Tuning a minibinder against a bacterial heme-binding protein

The target is a bacterial heme-binding protein, or possibly one domain of it. Its site spans helices and loops, mixing hydrophobic and charged side chains.

Target sequence: MLELHSLGLEEAMQAIAAGEAAAARLGLPMAFAVADVSAELIAATRMDGGHPRLLRHSIRKAYTSATMCRNTLWFRRDLEDRLGNLEQWGDPELTTLPGGLVVRSDRGFVGAVGASGGGDKDEEVAHIMVRAMGFEPLIDPRGPAGPES

Starting binder, 90 residues: KKKKKKLKILKINVKIFIAYYKYFLKYNKNSSGLSKLFKLFRYIIREAFYLLDQAREDEDEELEEEIDENIKKLMEIHQDLKKFEKQINE

Computed backbone of the complex, before any changes:
């Protein structure tokens, strides 16, 4: 069998369909993206009524999470803690906007997803996308972002 | 300990990456050399963040600081690589 395992188009379309269904339940037009193990885009969609920037944001979220193997919220916190700011990385495709999630299988890292247009629900929708592919979202190593604020 | 061994491996990999970057600057400033450096960067940065999470779980601040220092070296080189990428694509 192959040593390398990555998300493919079938997984990407399953994730996007689940994200679209979740967005419909929220009543919010959203956009979605899925990147492979090499941080290359597999698929991206924008629901009718979603602002065009949502697609760009989702693509950048998936790219960032795949490149760093880190959820975009966690990458934001790392920068705020000690690792400087986004500009110091010199990569305009990186983002610290929440809604990018790493995807891991039992075989290891396999890619990432991005979701935008749901406001503070972006990560919830991205969790649904990851579960729809048959994987479990990673547990936040710091726990919730703070006490029940 | 296992984490100190992983830190040693991370430091070695960062030194190799820096050496390859210096070789790239001197002999191999083309899209092939750049692609290999980005691939190596992704491998190393992903391992660095994974180890950082483990150090935080253990509340090992000294280990966290050492990992942060190595990530910053990677960040500085990544910035330079993106500048070269832009120049090649123009």
């Amino acid at each position: 069998m192959l040593e390398l395992h990555s998300l493919g188009l079938e997984e990407a379309m399953q994730a996007i369909a689940a994200g679209e269904a979740a967005a419909a339940r929220l009543g919010l037009p959203m956009a979605f993206a899925v990147a492979d193990v090499s941080a290359e885009l597999i698929a991206a969609t924008r629901m009718d009524g979603g602002h065009p920037r949502l697609l760009r944001h989702s693509i950048r979220k998936a790219y960032t999470s795949a490149t760093m193997c880190r959820n975009t919220l966690w990458f934001r916190r790392d920068l705020e803690d000690r690792l400087g700011n986004l500009e110091q990385w010199g990569d305009p495709e990186l983002t610290t906007l929440p809604g990018g999630l790493v995807v891991r299988s039992d075989r290891g890292f396999v890619g990432a997803v991005g979701a935008s247009g749901g406001g503070d629900k972006d990560e919830e929708v991205a969790h649904i996308m990851v579960r729809a592919m048959g994987f479990e979202p990673l547990i936040d190593p710091r726990g919730p972002a703070g006490p029940e604020s | 300990k296992k984490k100190k061994k992983k830190l040693k491996i991370l430091k070695i990999n960062v030194k190799i990456f820096i050496a390859y970057y210096k070789y790239f600057l001197k002999y191999n400033k083309n899209s092939s050399g750049l692609s290999k450096l980005f691939k190596l960067f992704r491998y190393i940065i992903r391992e660095a963040f994974y180890l950082l999470d483990q150090a935080r779980e253990d509340e090992d601040e000294e280990l966290e600081e050492e990992i942060d220092e190595n990530i910053k070296k990677l960040m500085e080189i990544h910035q330079d690589l993106k500048k070269f990428e832009k120049q090649i694509n123009e």

Nothing here is measured: both structures and outcomes come from computational prediction. Every swap is in the binder, whose second and third helices face the target. Each mutant is compared with the parent sequence, the best design so far.

How is binding affected by Glu64Gln and His78Phe?

Result: Positively, by prediction, and both swaps enter the parent sequence. On helix 3, His78 rests against target Trp89, whereas Phe78 also reaches target Thr67, Met68 and Asp91. The greasier ring plausibly suits this largely hydrophobic patch, though its effect is not isolated. Position 64 only grazes target Arg82 either way.

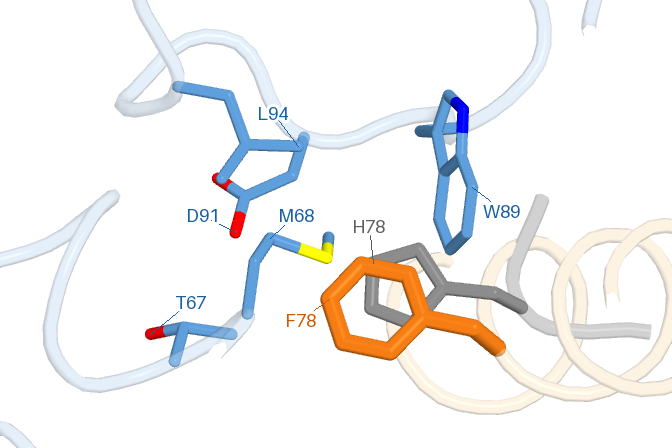
His78Phe near target Thr67, Met68, Trp89 and Asp91, with the old side chain gray, the new one orange and target residues blue. Each close-up shows one of several predicted models, with close polar atoms joined by dashes; only those that persist from model to model count as bonds in the text.

What would you predict for target engagement with Glu61Lys, Glu65Asp and Lys82Leu?

Result: Probably much weaker engagement. Leucine cannot keep Lys82's hydrogen bond to target Tyr63 or its salt bridge to target Asp91. Lys61 gives up a bridge to target Arg82, and the one Asp65 gains apparently cannot compensate.

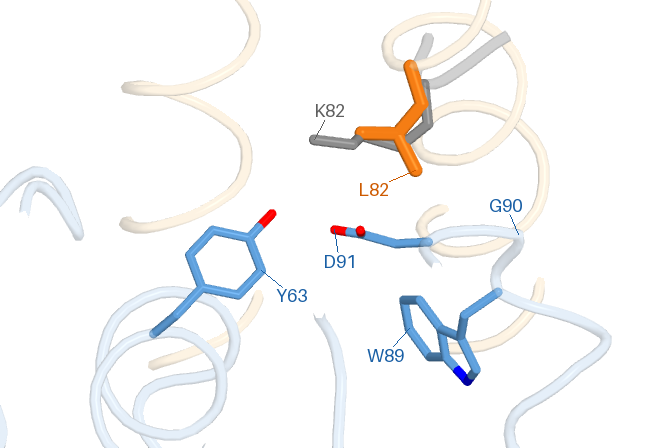
Lys82Leu beside target Tyr63 and Asp91.

After Phe49Trp, does the binder bind more or less avidly?

Result: More avidly, the model suggests, and the swap is kept. This helix 2 position still lies against target Arg70, Phe75, Asp78 and Leu83, and now hydrogen-bonds to the backbone of target Met68. Tryptophan's broad ring and NH donor likely explain the gain.

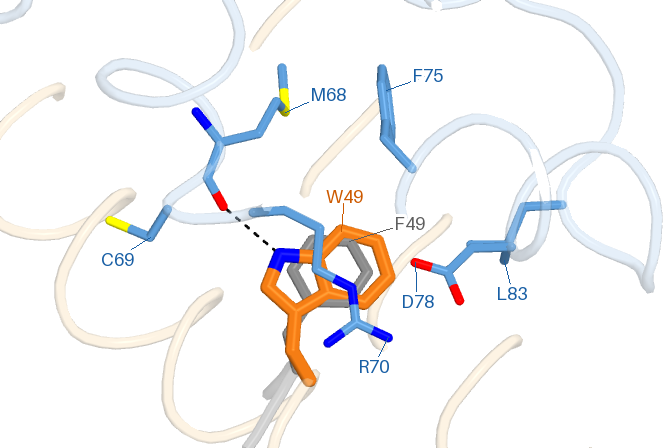
Phe49Trp among target Met68, Arg70, Phe75, Asp78 and Leu83.

How do Gln64Phe, Lys72Gln and Lys82Met affect binding?

Result: Very negatively, by prediction. Met82 sits against target Gly90 and Asp91 but lacks lysine's polar bonds. Gln72 loses a hydrogen bond to the backbone of target Arg82, and Phe64 merely brushes target Asp81. Lost polar anchoring is a plausible cause.

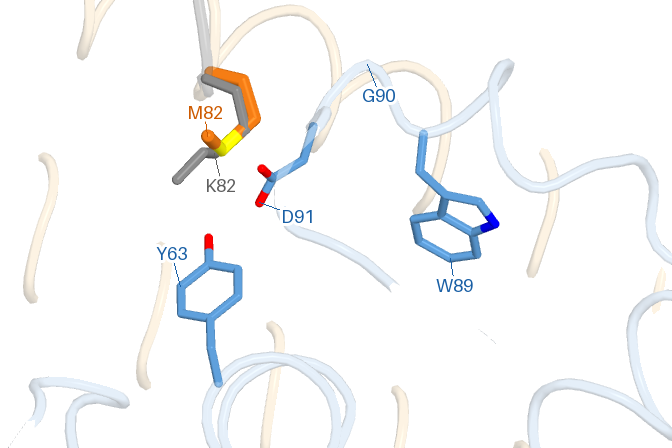
Lys82Met near target Tyr63, Gly90 and Asp91.

What do you expect of engagement with Phe41Leu and Leu52Gln?

Result: Probably far weaker engagement. Phe41, on helix 2, leans on target Met68 and Trp89, while the smaller leucine finds no lasting contact. Leu52 hardly meets the target to begin with, so the missing ring is the likelier culprit.

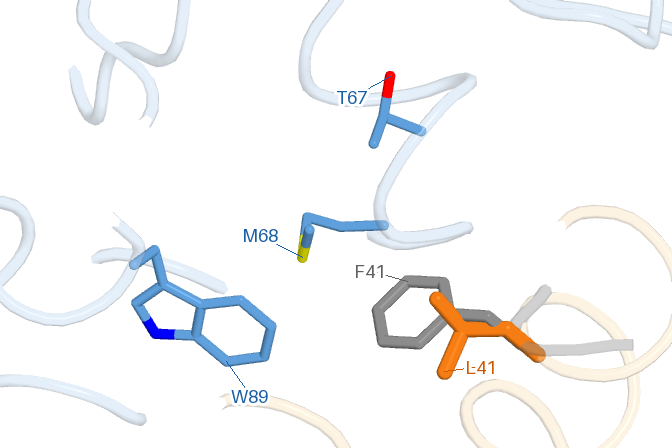
Phe41Leu beside target Met68 and Trp89.

With Ile45Met and Met75Phe, is binding more or less avid?

Result: Much less avid, the prediction says. Ile45 fits against target Met68 and Trp89, which Met45 only skims. The binder's new Phe75 keeps methionine's contacts with target Gln88 and Trp89, but binder Phe41 loses Trp89. Shape seems to matter here as well as hydrophobicity.

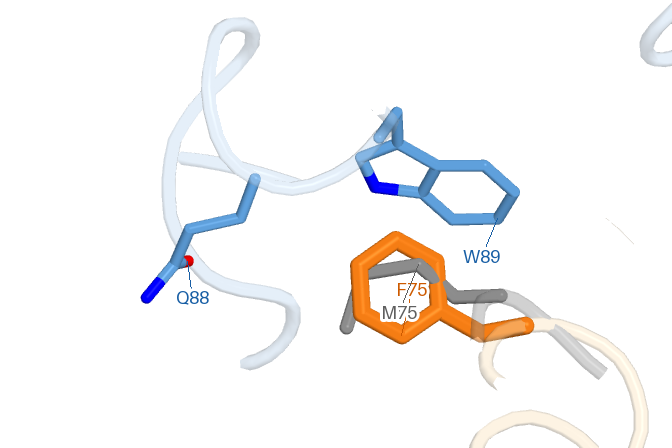
Met75Phe next to target Gln88 and Trp89.

How is binding affected by Glu61Asp, Asp68Val and Gln79Lys?

Result: Positively, in the model, and all three join the parent sequence. Asp61 preserves a salt bridge to target Arg82. Val68 gives one up but stays against target Arg82 and Leu83, where a nonpolar side chain may sit better. Lys79 trades a hydrogen bond to the backbone of target Gln88 for contact with target Gly90. No single swap can claim the credit.

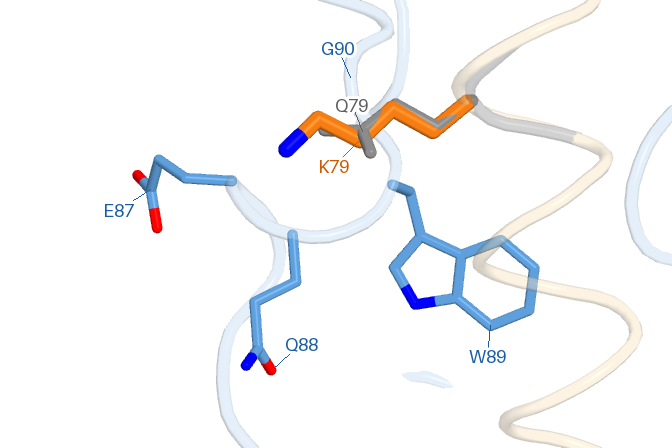
Gln79Lys along target Gln88, Trp89 and Gly90.

What happens to engagement with Asp53Glu, Glu57Phe and Glu65Arg?

Result: Probably no real change, so the parent sequence stands. Glu53 maintains the salt bridge to target Arg70. Phe57 gains contact with target Gly146 and Pro147, while Arg65 turns attraction to target Arg82 into repulsion. These effects may cancel.

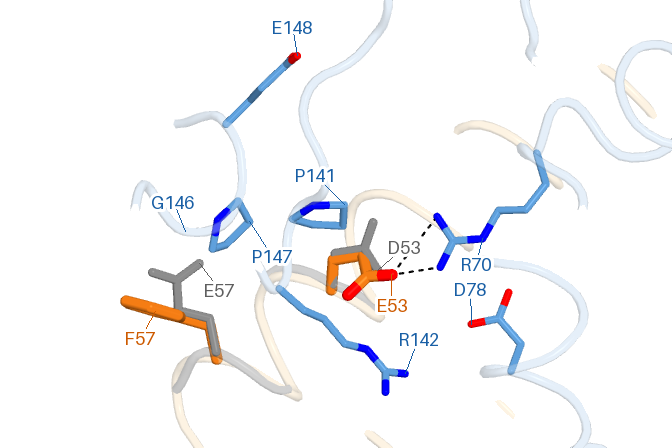
Asp53Glu and Glu57Phe near target Arg70, Pro141, Gly146 and Pro147.

After Lys15Gln, Arg42Lys and Lys72Ala, does the binder hold on more or less avidly?

Result: Less avidly, by prediction. Lys42 retains arginine's hydrogen bond to the backbone of target Val37 and adds one to target Ala66, but leaves target Ser38 and Thr67. Ala72 no longer reaches target Leu83, so reduced packing may be responsible. Position 15, on helix 1, has no stable target contact.

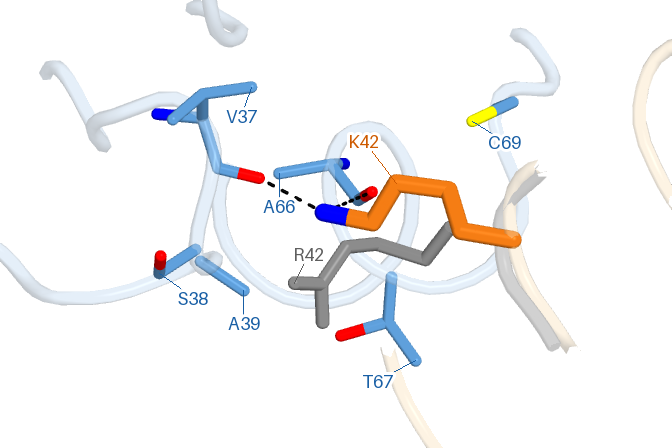
Arg42Lys near target Val37, Ser38, Ala66, Thr67 and Cys69.

How does binding respond to Asp53Met, Glu57Ala and Gln64Glu?

Result: Very negatively, the model predicts. Met53 forfeits the salt bridge to target Arg70, and Ala57 loses a faint contact. Glu64 pairs with target Arg82 but approaches the like-charged target Asp81. Poorer charge matching could explain the drop.

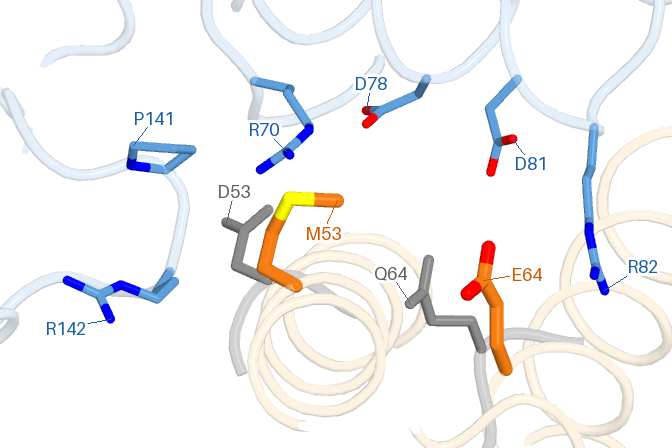
Asp53Met and Gln64Glu with target Arg70, Asp81, Arg82 and Pro141.

What would you forecast for engagement with Ile71Met and Met75Phe?

Result: Probably much weaker engagement. Ile71 nestles against target Leu83 and Trp89, while Met71 holds neither. Binder Phe75 shifts from methionine's contact with target Gln88 toward target Leu83, and binder Phe41 and Ile45 both lose target Trp89. The hydrophobic cluster appears disrupted.

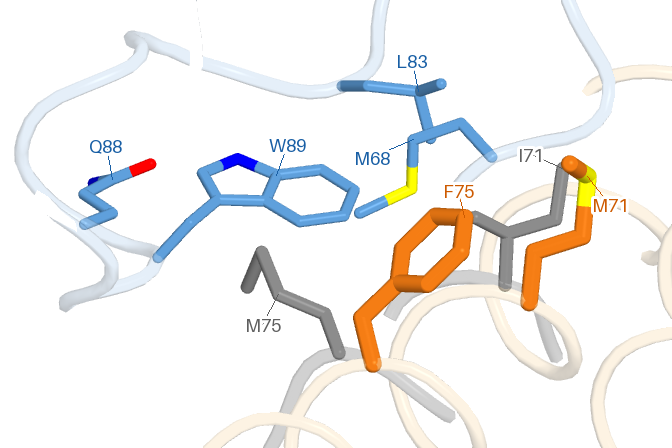
Met75Phe and Ile71Met around target Leu83, Gln88 and Trp89.

Do Arg42Asn and Lys82Glu make binding more or less avid?

Result: Far less avid, as predicted. The model cannot place this mutant reliably, so its contacts are unknown. Asparagine may be too short to replace Arg42, and glutamate could repel target Asp91, but both ideas are conjecture.

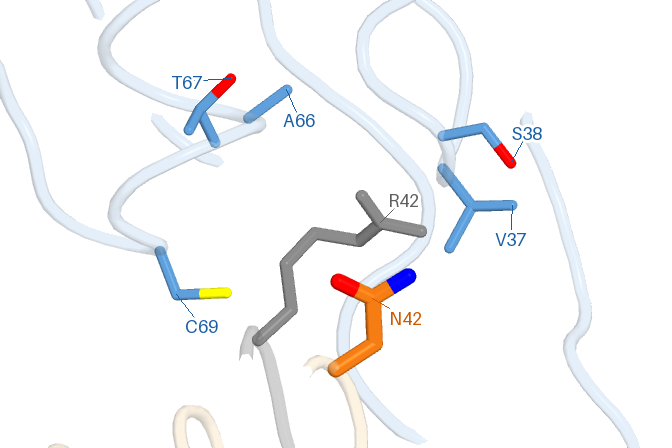
Arg42Asn with target Val37, Ser38, Thr67 and Cys69.

How is binding affected by Arg42Lys, Glu65Asp and Met75Phe?

Result: Very negatively, by prediction. Lys42 again leaves target Ser38 and Thr67, while Asp65 keeps the bridge to target Arg82. Binder Phe75 now meets target Met68, which binder Phe41 and Ile45 lose. Every mutant with Met75Phe separates Phe41 from target Trp89, suggesting that the rigid ring crowds its neighbours.

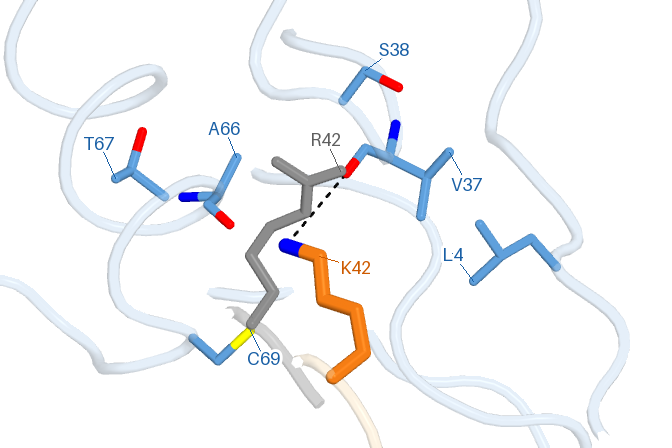
Arg42Lys beside target Val37, Ala66, Thr67 and Cys69.

What consequence would you predict for Trp49Ile and Leu52His?

Result: Probably far weaker engagement. Of tryptophan's partners, Ile49 keeps only target Arg70, and the backbone hydrogen bond disappears. His52 just brushes target Asp81 and Arg82. Isoleucine seems too small to cover this surface.

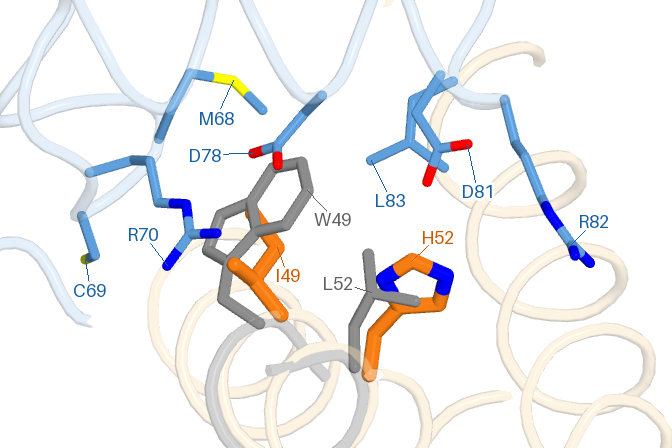
Trp49Ile and Leu52His near target Arg70, Phe75, Asp78 and Arg82.

After Gln64Glu, Lys79Gln and Lys82Arg, is binding more or less avid?

Result: Less avid, according to the model. Glu64 forms a salt bridge with target Arg82, Gln79 regains its hydrogen bond to target Gln88, and the binder's new arginine keeps lysine's bonds to target Tyr63 and Asp91. These contacts do not explain the decline.

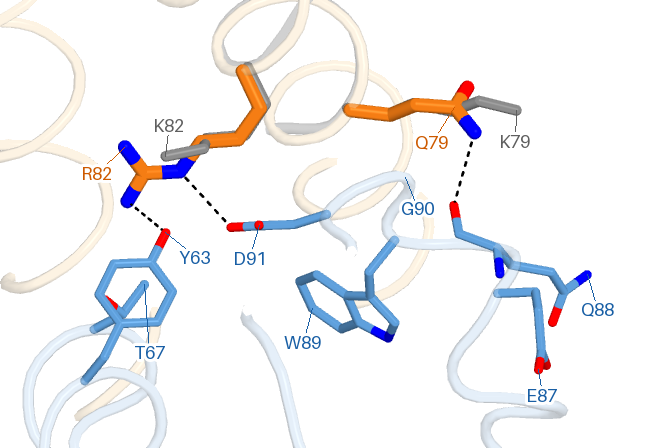
Lys82Arg and Lys79Gln near target Tyr63, Gln88, Trp89 and Asp91.

How do Trp49Leu, Gln64Glu and Glu65Gln affect binding?

Result: Very negatively, by prediction. Like isoleucine, Leu49 retains only target Arg70. Glu64 bridges to target Arg82 but nears target Asp81, and Gln65 loses its own bridge. Binder Arg42 also sheds contacts, so losing the large ring may loosen helix 2.

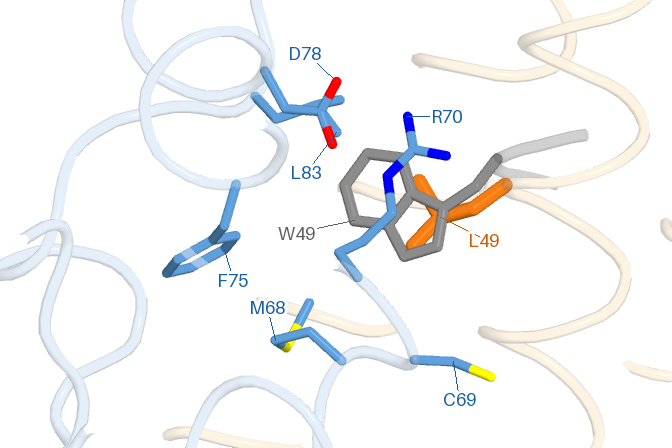
Trp49Leu among target Met68, Arg70, Phe75 and Leu83.

The best design carries Phe49Trp, Glu61Asp, Glu64Gln, Asp68Val, His78Phe and Gln79Lys. It is predicted to bind far better than the starting binder, with a confidently modelled interface.

Final sequence: KKKKKKLKILKINVKIFIAYYKYFLKYNKNSSGLSKLFKLFRYIIREAWYLLDQAREDEDDELQEEIVENIKKLMEIFKDLKKFEKQINE

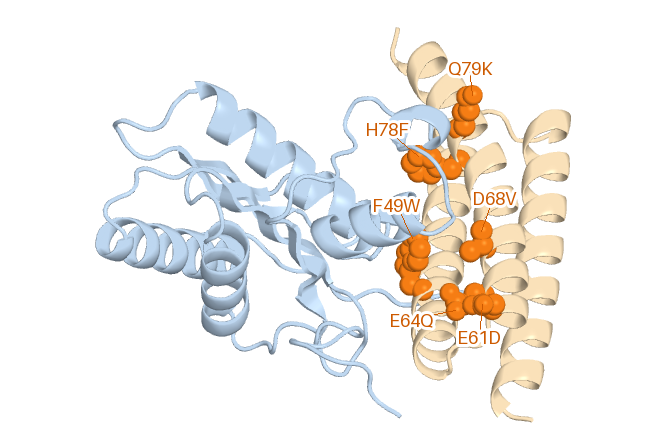
The whole final complex, with the target pale blue, the binder pale orange and changed side chains as orange spheres.

The predictions favor a closely fitted hydrophobic cluster over target Met68, Leu83 and Trp89, built from binder Phe41, Ile45, Ile71, Met75 and Phe78. At binder position 49 they favor tryptophan, a large ring that also donates a hydrogen bond. This is the only swap tested alone, so the other preferences are less certain.

Around that core, they favor binder Arg42 against the backbone of target Val37, an acid at 53 facing target Arg70, and Lys82 reaching target Tyr63 and Asp91. Binder Asp61, Gln64, Glu65 and Val68 surround target Arg82, while Lys72 and Lys79 lie against target Leu83 and Trp89 respectively.

The changes to avoid in the binder, by these predictions, are aliphatic replacements for the rings at 41 and 49, methionine at 45 or 71, phenylalanine at 75, a return to glutamate at 64, and loss of the positive charge at 82.